Researcher: The target is a YCII-related domain-containing protein from Micrococcales.

Target sequence: MPDYVAHLTVAAVPDDETRAGMADALGALRDDAPPGFTGPGVVVFDLRGEAPDQATAERVARAHAAEVLDGWPHEVEVEVLGG

Starting minibinder: SIRIIVTHNLFRIDDNHDLVPVRRPVRIEIEPSDDPNYANIRVEVPPGRRFEFQIRIRGGRDPRRLVFRNRVFRDRNGDWYYLRIRIRVIREPN

Predicted starting complex, target first:
Amino acid sequence: MPDYVAHLTVAAVPDDETRAGMADALGALRDDAPPGFTGPGVVVFDLRGEAPDQATAERVARAHAAEVLDGWPHEVEVEVLGG
Amino acid sequence: SIRIIVTHNLFRIDDNHDLVPVRRPVRIEIEPSDDPNYANIRVEVPPGRRFEFQIRIRGGRDPRRLVFRNRVFRDRNGDWYYLRIRIRVIREPN
């Protein structure tokens, strides 16, 4: 059963505390922000999950992101990892 | 004090990759962790699916946090499901 990684890109994250709150709310594995991030700026959160295929992984990752990041502009890219 | 409220929604993933709501008994238990800053959440979806994870319950500025820990799984009939687990962590003064 394939694993996937979702890269959630969030624009205009205002400060480090908001970034940390988003990571916690998402259950993010890690986030990619410049060292010493003070905001505002773009942050990419990495999420992991399992799905049968790319289309399903994209659907569930987008549903998750929309629920958590309601009101924040974001983009979702999904990479299905080989078994 | 800290209140933890867990709610859930279960969906079947259909052939068009859409999430279709379904009802199935889901059991959720909240247990202390060895680390007092965290709680363990155990979820059972009959038949035979179990998930465990931790959530942070202390720290941060927000006395009311909303956290999601969603899961995808397959049942024995080959059907795929999406389980939304929504967790409210509320820090009260007393």

All structures and binding outcomes here are computed predictions, not measurements.

Would mutating the binder's arginine 56 to tyrosine and arginine 61 to asparagine make predicted binding better or worse?

Modeller: Worse, so the starting design remains our template. Binder Arg56 and Arg61 form salt bridges with target Asp24 and Glu17, respectively, and the mutant cannot be placed reliably. Removing both positive charges beside this acidic helix probably costs too much.

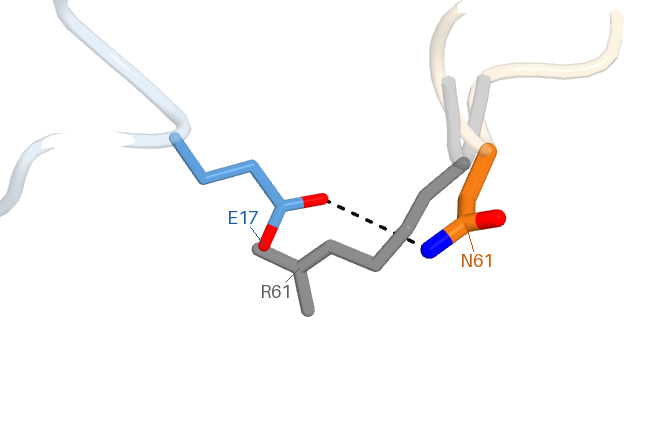
Arginine 61 to asparagine near target Glu17, with the old side chain gray, the new one orange and the target blue. Dashes in these pictures mark polar contacts in a single prediction; a bond that most other predictions lack is treated as absent in the text.

Researcher: Might phenylalanine 68 to serine be expected to weaken binding?

Modeller: No, predicted binding is far better, and this becomes the template. Binder position 68 keeps its backbone hydrogen bond with target Ala25, but trades packing against target Glu67 and Val68 for a hydrogen bond to Glu67. A small polar side chain may let this strand settle better, though several other contacts also shift.

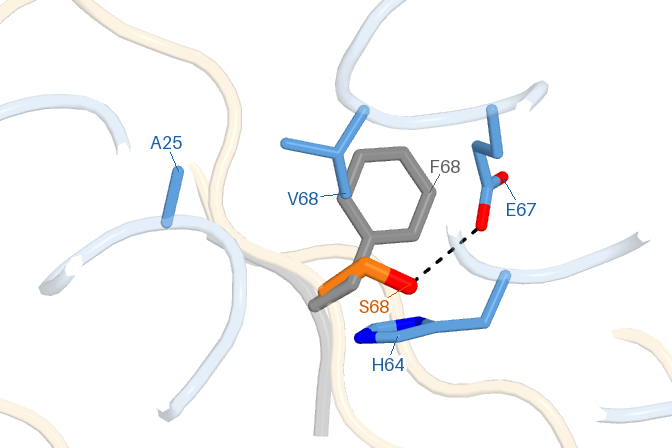
Phenylalanine 68 to serine, with target Ala25, His64, Glu67 and Val68.

Researcher: Is predicted binding gained or reduced with arginine 69 to histidine?

Modeller: Greatly reduced. Binder Arg69 hydrogen-bonds to the target backbone at Asp24 and Ala25 and rests against target Gly27. With histidine, no dependable binding arrangement emerges. It probably lacks the reach and the array of donors needed here.

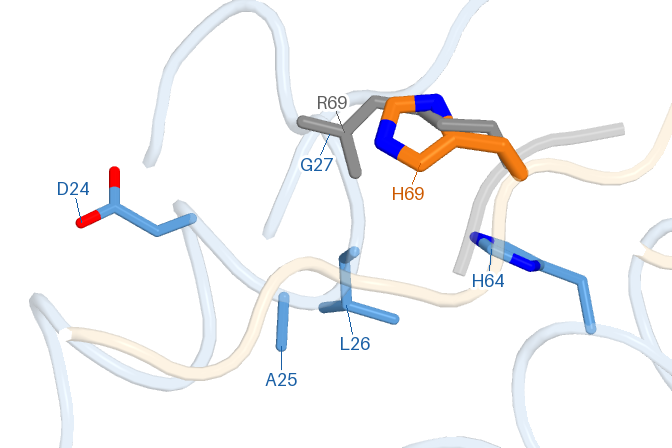
Arginine 69 to histidine, laid onto the template's pose, with target Asp24, Ala25 and Gly27.

Researcher: True or false: histidine 17 to glycine with serine 68 to arginine strengthens predicted binding.

Modeller: False; it gets much weaker. In the template, binder His17 contacts target Ala55, Thr56 and Arg59, while binder Ser68 bonds to target Ala25 and Glu67. The mutant's placement is uncertain. Glycine may loosen its strand, or arginine may crowd the interface.

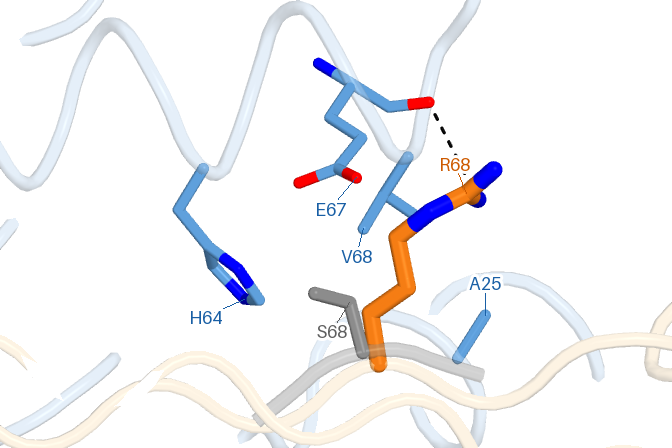
Serine 68 to arginine, with target Ala25, His64, Glu67 and Val68.

Researcher: Say whether valine 20 to isoleucine with asparagine 70 to serine raises predicted binding.

Modeller: It doesn't; binding is about level, and the template stays. Binder position 20 has no stable target contact either way. At 70, serine preserves asparagine's hydrogen bond to target His64, which may be why it is tolerated.

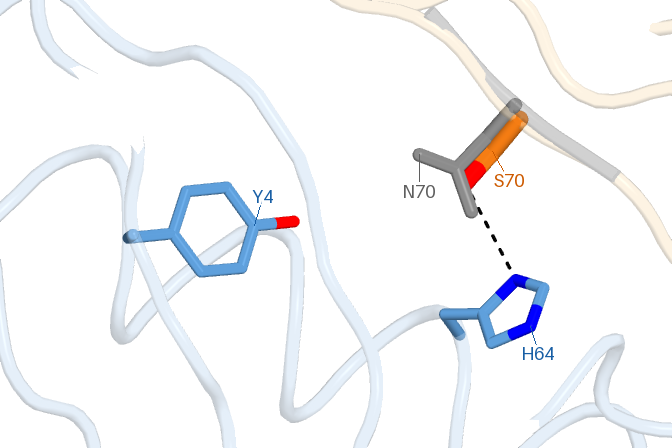
Asparagine 70 to serine, with target Tyr4 and His64.

Researcher: Would the mutant with arginine 69 to leucine and tryptophan 80 to phenylalanine bind better or worse?

Modeller: It is predicted to bind worse than the template. Binder Phe80 covers target Met1 and Pro52 as tryptophan does, but Leu69 loses the bonds to the target backbone and finds no lasting replacement. That points to position 69, although the mutations aren't separated.

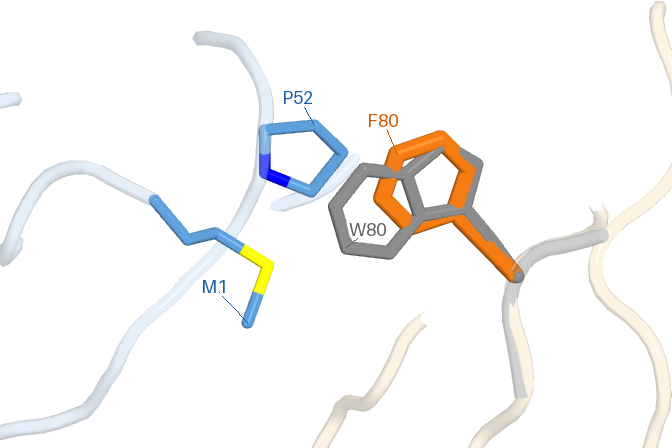
Tryptophan 80 to phenylalanine, with target Met1 and Pro52.

Researcher: Might leucine 66 to valine with arginine 69 to lysine bind more poorly?

Modeller: Yes, much poorer binding is expected. Binder Leu66 only grazes target Ala25, whereas Arg69 grips the target backbone, and the mutant yields no convincing complex. Lysine keeps the charge, so arginine's branched hydrogen-bonding tip may be what matters, though valine could contribute to the loss.

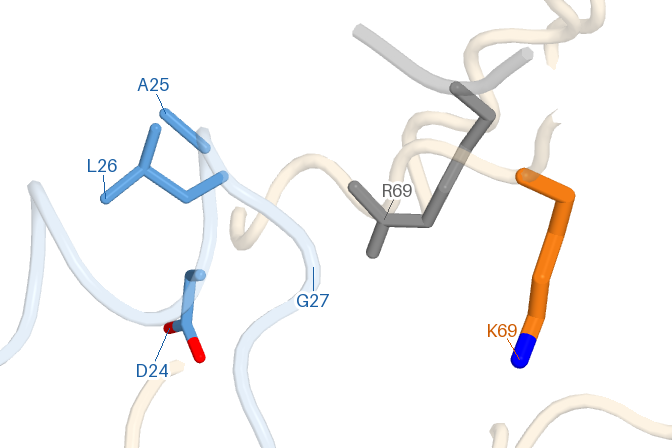
Arginine 69 to lysine, with target Asp24, Ala25, Leu26 and Gly27.

Researcher: Is modelled binding gained or reduced with arginine 69 to histidine plus arginine 84 to asparagine?

Modeller: Sharply reduced. Binder Arg84 normally lies against target Glu67 and forms a salt bridge with it; the mutant has no trustworthy pose. Histidine at 69 is already very damaging alone, so the effect of asparagine is unclear.

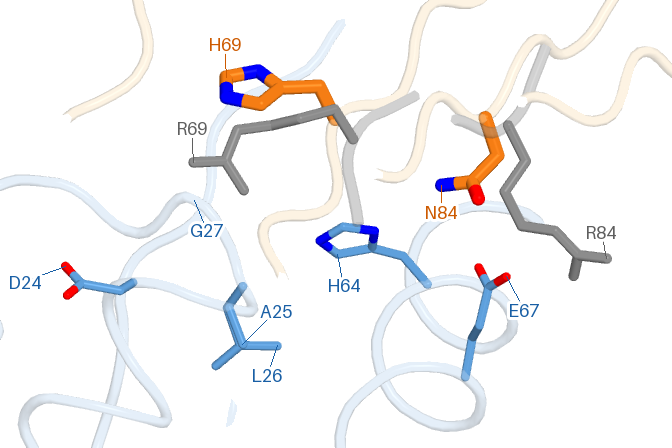
Arginine 69 to histidine and arginine 84 to asparagine, with target Asp24, Ala25 and Glu67.

Researcher: True or false: arginine 69 to isoleucine with arginine 84 to isoleucine strengthens binding.

Modeller: False; computed binding is far weaker, and the binder's position is again unresolved. Isoleucine's side chain can supply neither the hydrogen bonds to target Asp24 and Ala25 nor the salt bridge to target Glu67, a plausible reason for the drop.

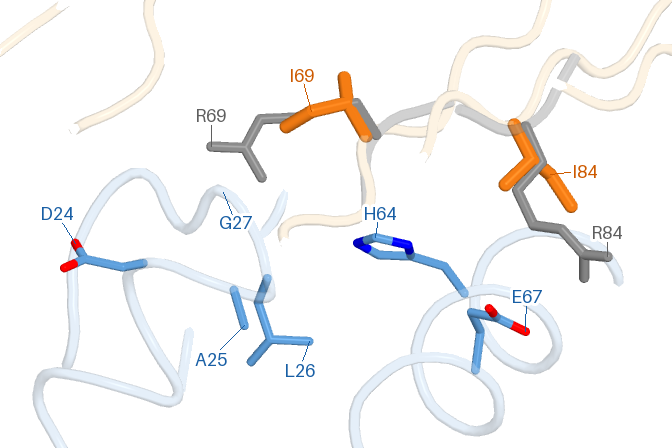
Arginine 69 to isoleucine and arginine 84 to isoleucine, with target Asp24, Ala25 and Glu67.

Researcher: Say whether valine 72 to methionine raises predicted binding.

Modeller: It doesn't; it lowers it. Binder Val72 touches target Val60, and methionine additionally reaches target Tyr4, Glu50 and Ala51. However, binder His17 loses its packing with target Ala55, and binder Ser68 its bond to target Glu67. The longer side chain may nudge the interface out of place.

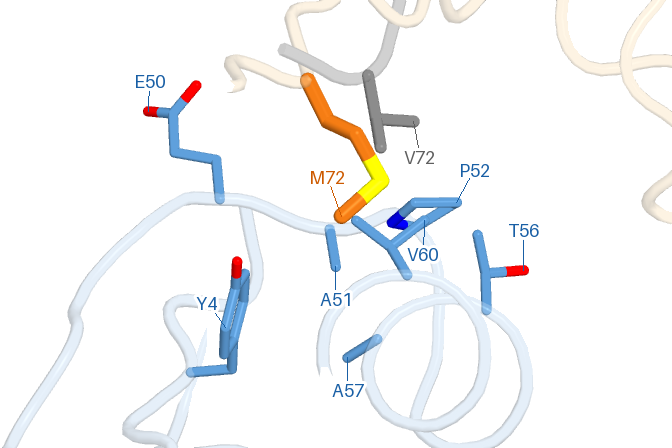
Valine 72 to methionine, with target Tyr4, Glu50, Ala51 and Val60.

Researcher: Would aspartate 62 to arginine with tryptophan 80 to tyrosine bind better or worse?

Modeller: Far better in the prediction, and both mutations enter the template. Binder Asp62 has no persistent contact, whereas Arg62 lies against target Glu17 and makes a backbone hydrogen bond with it. Binder Tyr80 keeps the contacts with target Met1 and Pro52. Reversing a negative charge near glutamate plausibly helps, but neither mutation can be credited alone.

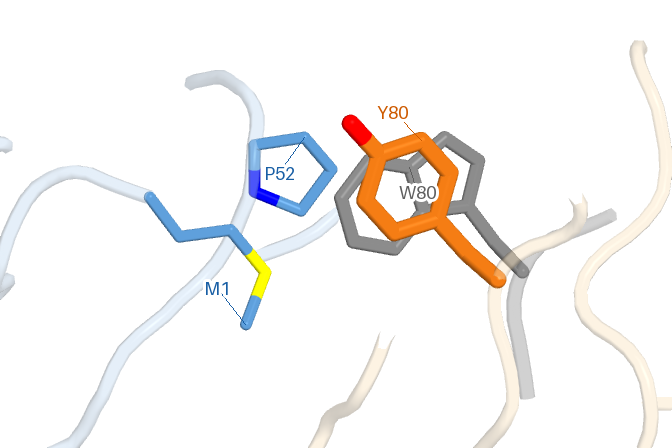
Tryptophan 80 to tyrosine, with target Met1 and Pro52.

Researcher: Might serine 68 to asparagine with asparagine 70 to tyrosine bind more poorly?

Modeller: Yes, poorer binding is expected. Binder Asn68 keeps the backbone bond to target Ala25 and touches Val68, but lacks serine's bond to Glu67. Binder Tyr70 exchanges the hydrogen bond to target His64 for one to Tyr4, and leans on Val60 and His64. This stretch of strand may prefer smaller residues.

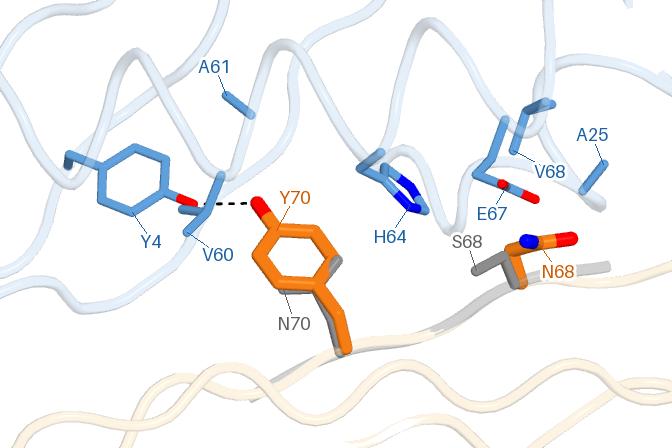
Serine 68 to asparagine and asparagine 70 to tyrosine, with target Tyr4, Ala25, His64 and Glu67.

Researcher: Is predicted binding gained or reduced with glycine 60 to serine?

Modeller: Neither; it's about the same, so glycine stays. This binder loop residue only brushes target Glu17, and serine makes no consistent contact, so little seems to depend on it.

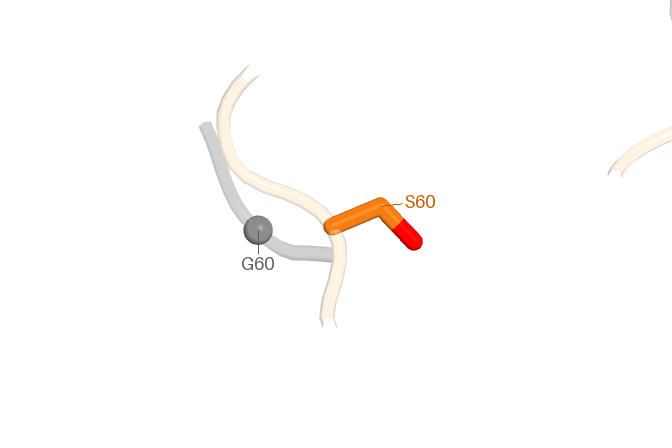
Glycine 60 to serine, with no target residue near enough to draw.

Researcher: True or false: valine 72 to isoleucine strengthens predicted binding.

Modeller: False; it is essentially unchanged, and valine stays. Binder Ile72 retains the current contacts with target Met1 and Val60 and adds Ala51. A compact, branched side chain seems to fit better than methionine, but the added contact brings no evident benefit.

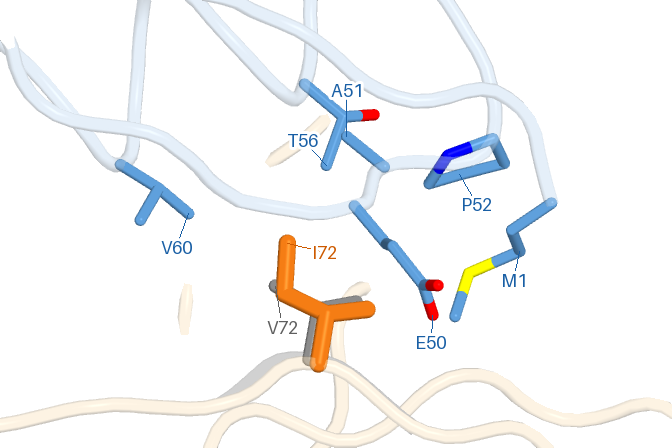
Valine 72 to isoleucine, with target Met1, Ala51 and Val60.

Researcher: Say whether leucine 19 to glutamine raises predicted binding.

Modeller: It doesn't; it lowers it greatly. Binder Leu19 lightly contacts target Arg59 and Ala63, and glutamine still skims Ala63. The small contact changes don't explain so large a loss.

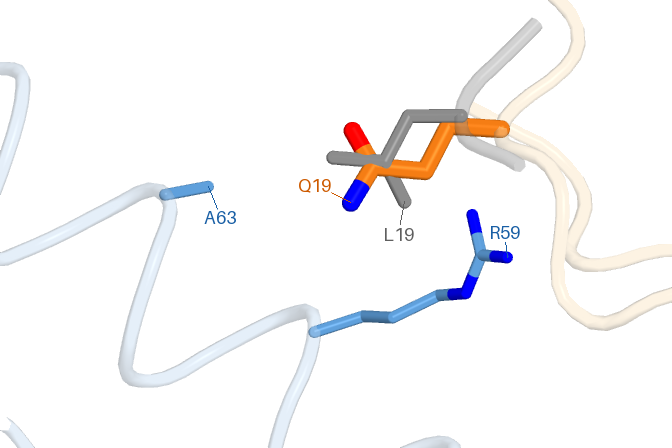
Leucine 19 to glutamine, with target Arg59 and Ala63.

Researcher: Would arginine 84 to methionine bind better or worse than the template?

Modeller: Worse, as modelled. Binder Met84 still rests against target Glu67 but cannot form the salt bridge. This single mutation suggests that the positive charge contributes beyond packing.

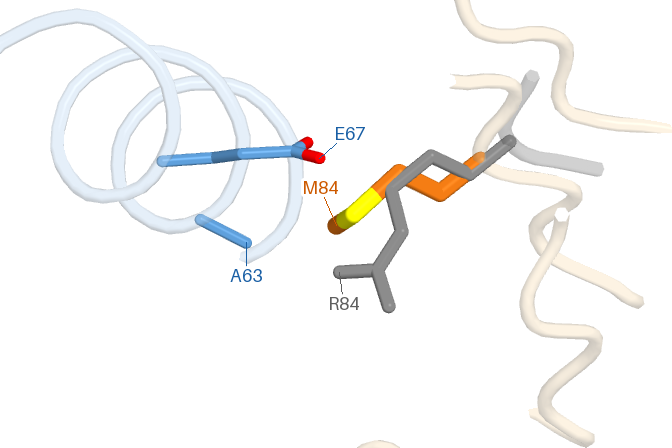
Arginine 84 to methionine, with target Ala63 and Glu67.

Researcher: Might leucine 66 to phenylalanine be expected to weaken binding?

Modeller: No, it is predicted to bind better and becomes the template. Binder Leu66 by now contacts target Glu67, and phenylalanine extends to target Val68 too. The broader ring probably covers this part of the helix better, even though binder Arg56 loses its salt bridge with target Asp24.

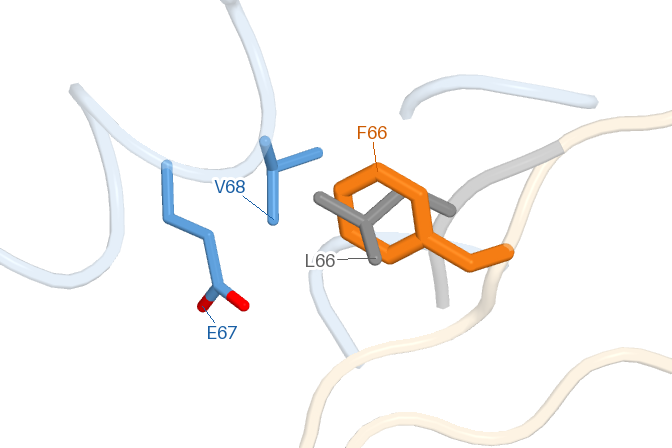
Leucine 66 to phenylalanine, with target Glu67 and Val68.

Researcher: Is computed binding gained or reduced with histidine 17 to methionine?

Modeller: Reduced. Binder Met17 lies along target Ala55, Thr56 and Arg59 and keeps the backbone bond to Arg59, but histidine's hydrogen bond to Thr56 disappears. Extra packing apparently doesn't replace that polar contact.

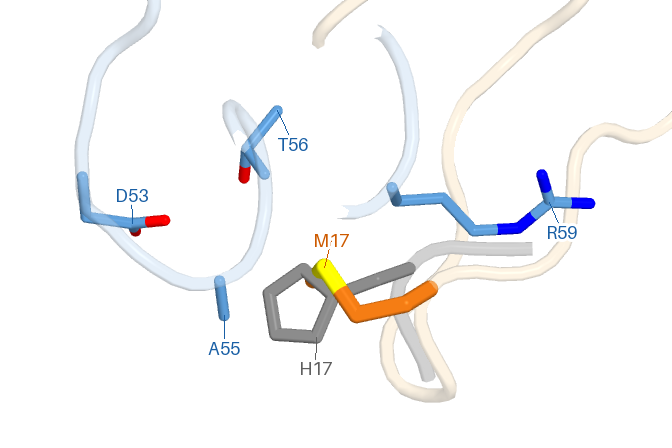
Histidine 17 to methionine, with target Ala55, Thr56 and Arg59.

Researcher: True or false: arginine 69 to tyrosine with tyrosine 82 to glutamine strengthens binding.

Modeller: False; predicted binding is much weaker, with no reliable pose. The mutant removes both the arginine that bonds to target Asp24 and Ala25 and the ring that sits against target Val60. The result fits the other replacements of binder Arg69, leaving the share of position 82 unknown.

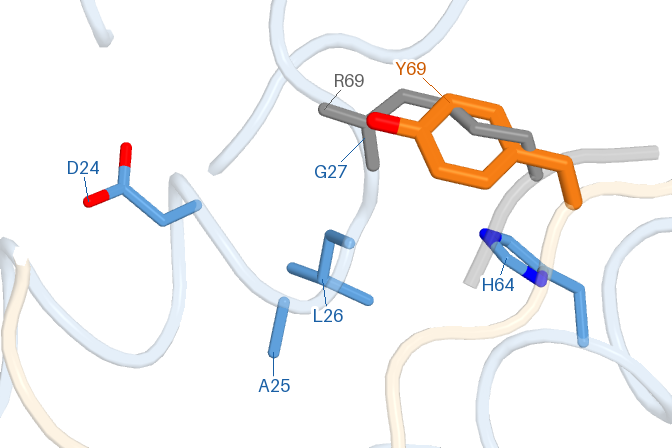
Arginine 69 to tyrosine, with target Asp24, Ala25, Gly27 and His64.

Researcher: Which design is best overall?

Modeller: The one combining phenylalanine 68 to serine, aspartate 62 to arginine, tryptophan 80 to tyrosine and leucine 66 to phenylalanine. It is predicted to bind far better than the start, with a confidently modelled interface.

Final sequence: SIRIIVTHNLFRIDDNHDLVPVRRPVRIEIEPSDDPNYANIRVEVPPGRRFEFQIRIRGGRRPRRFVSRNRVFRDRNGDYYYLRIRIRVIREPN

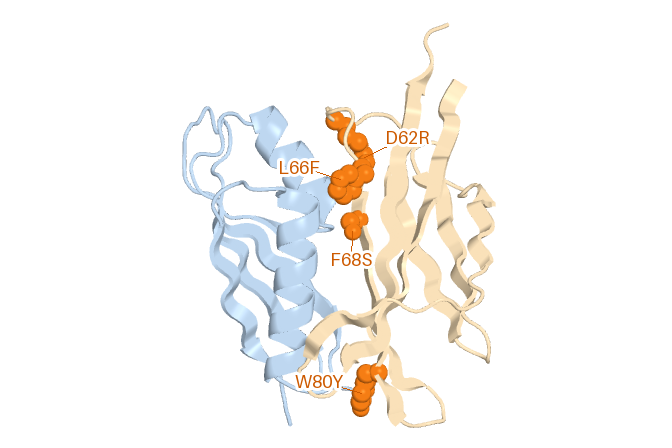
The whole final complex, with the target pale blue, the binder pale orange and side chains that differ from the start as orange spheres.

Researcher: What does this target want from a binder?

Modeller: The predictions favor a binder strand hydrogen-bonded to the target backbone at Asp24 and Ala25. Binder Arg69 is central, since every mutant replacing it fares worse. Small polar neighbors suit it: serine at 68, and asparagine or serine at 70 facing target His64.

Along the target helix from Ala55 to Val68, they favor binder His17 for bonding to target Thr56, binder Leu19 near target Arg59, binder Arg84 paired with target Glu67, and binder Phe66 over target Glu67 and Val68. Valine or isoleucine at binder position 72 suits target Val60 and Met1. Binder Arg62 near target Glu17 and binder Tyr80 against target Met1 and Pro52 are favored as a pair.

The predictions argue against replacing the binder's hydrogen-bonding or charged side chains at 17, 69 and 84 with hydrophobic ones, putting glutamine at 19, or adding bulk at 68 and length at 72 simply to touch more of the target.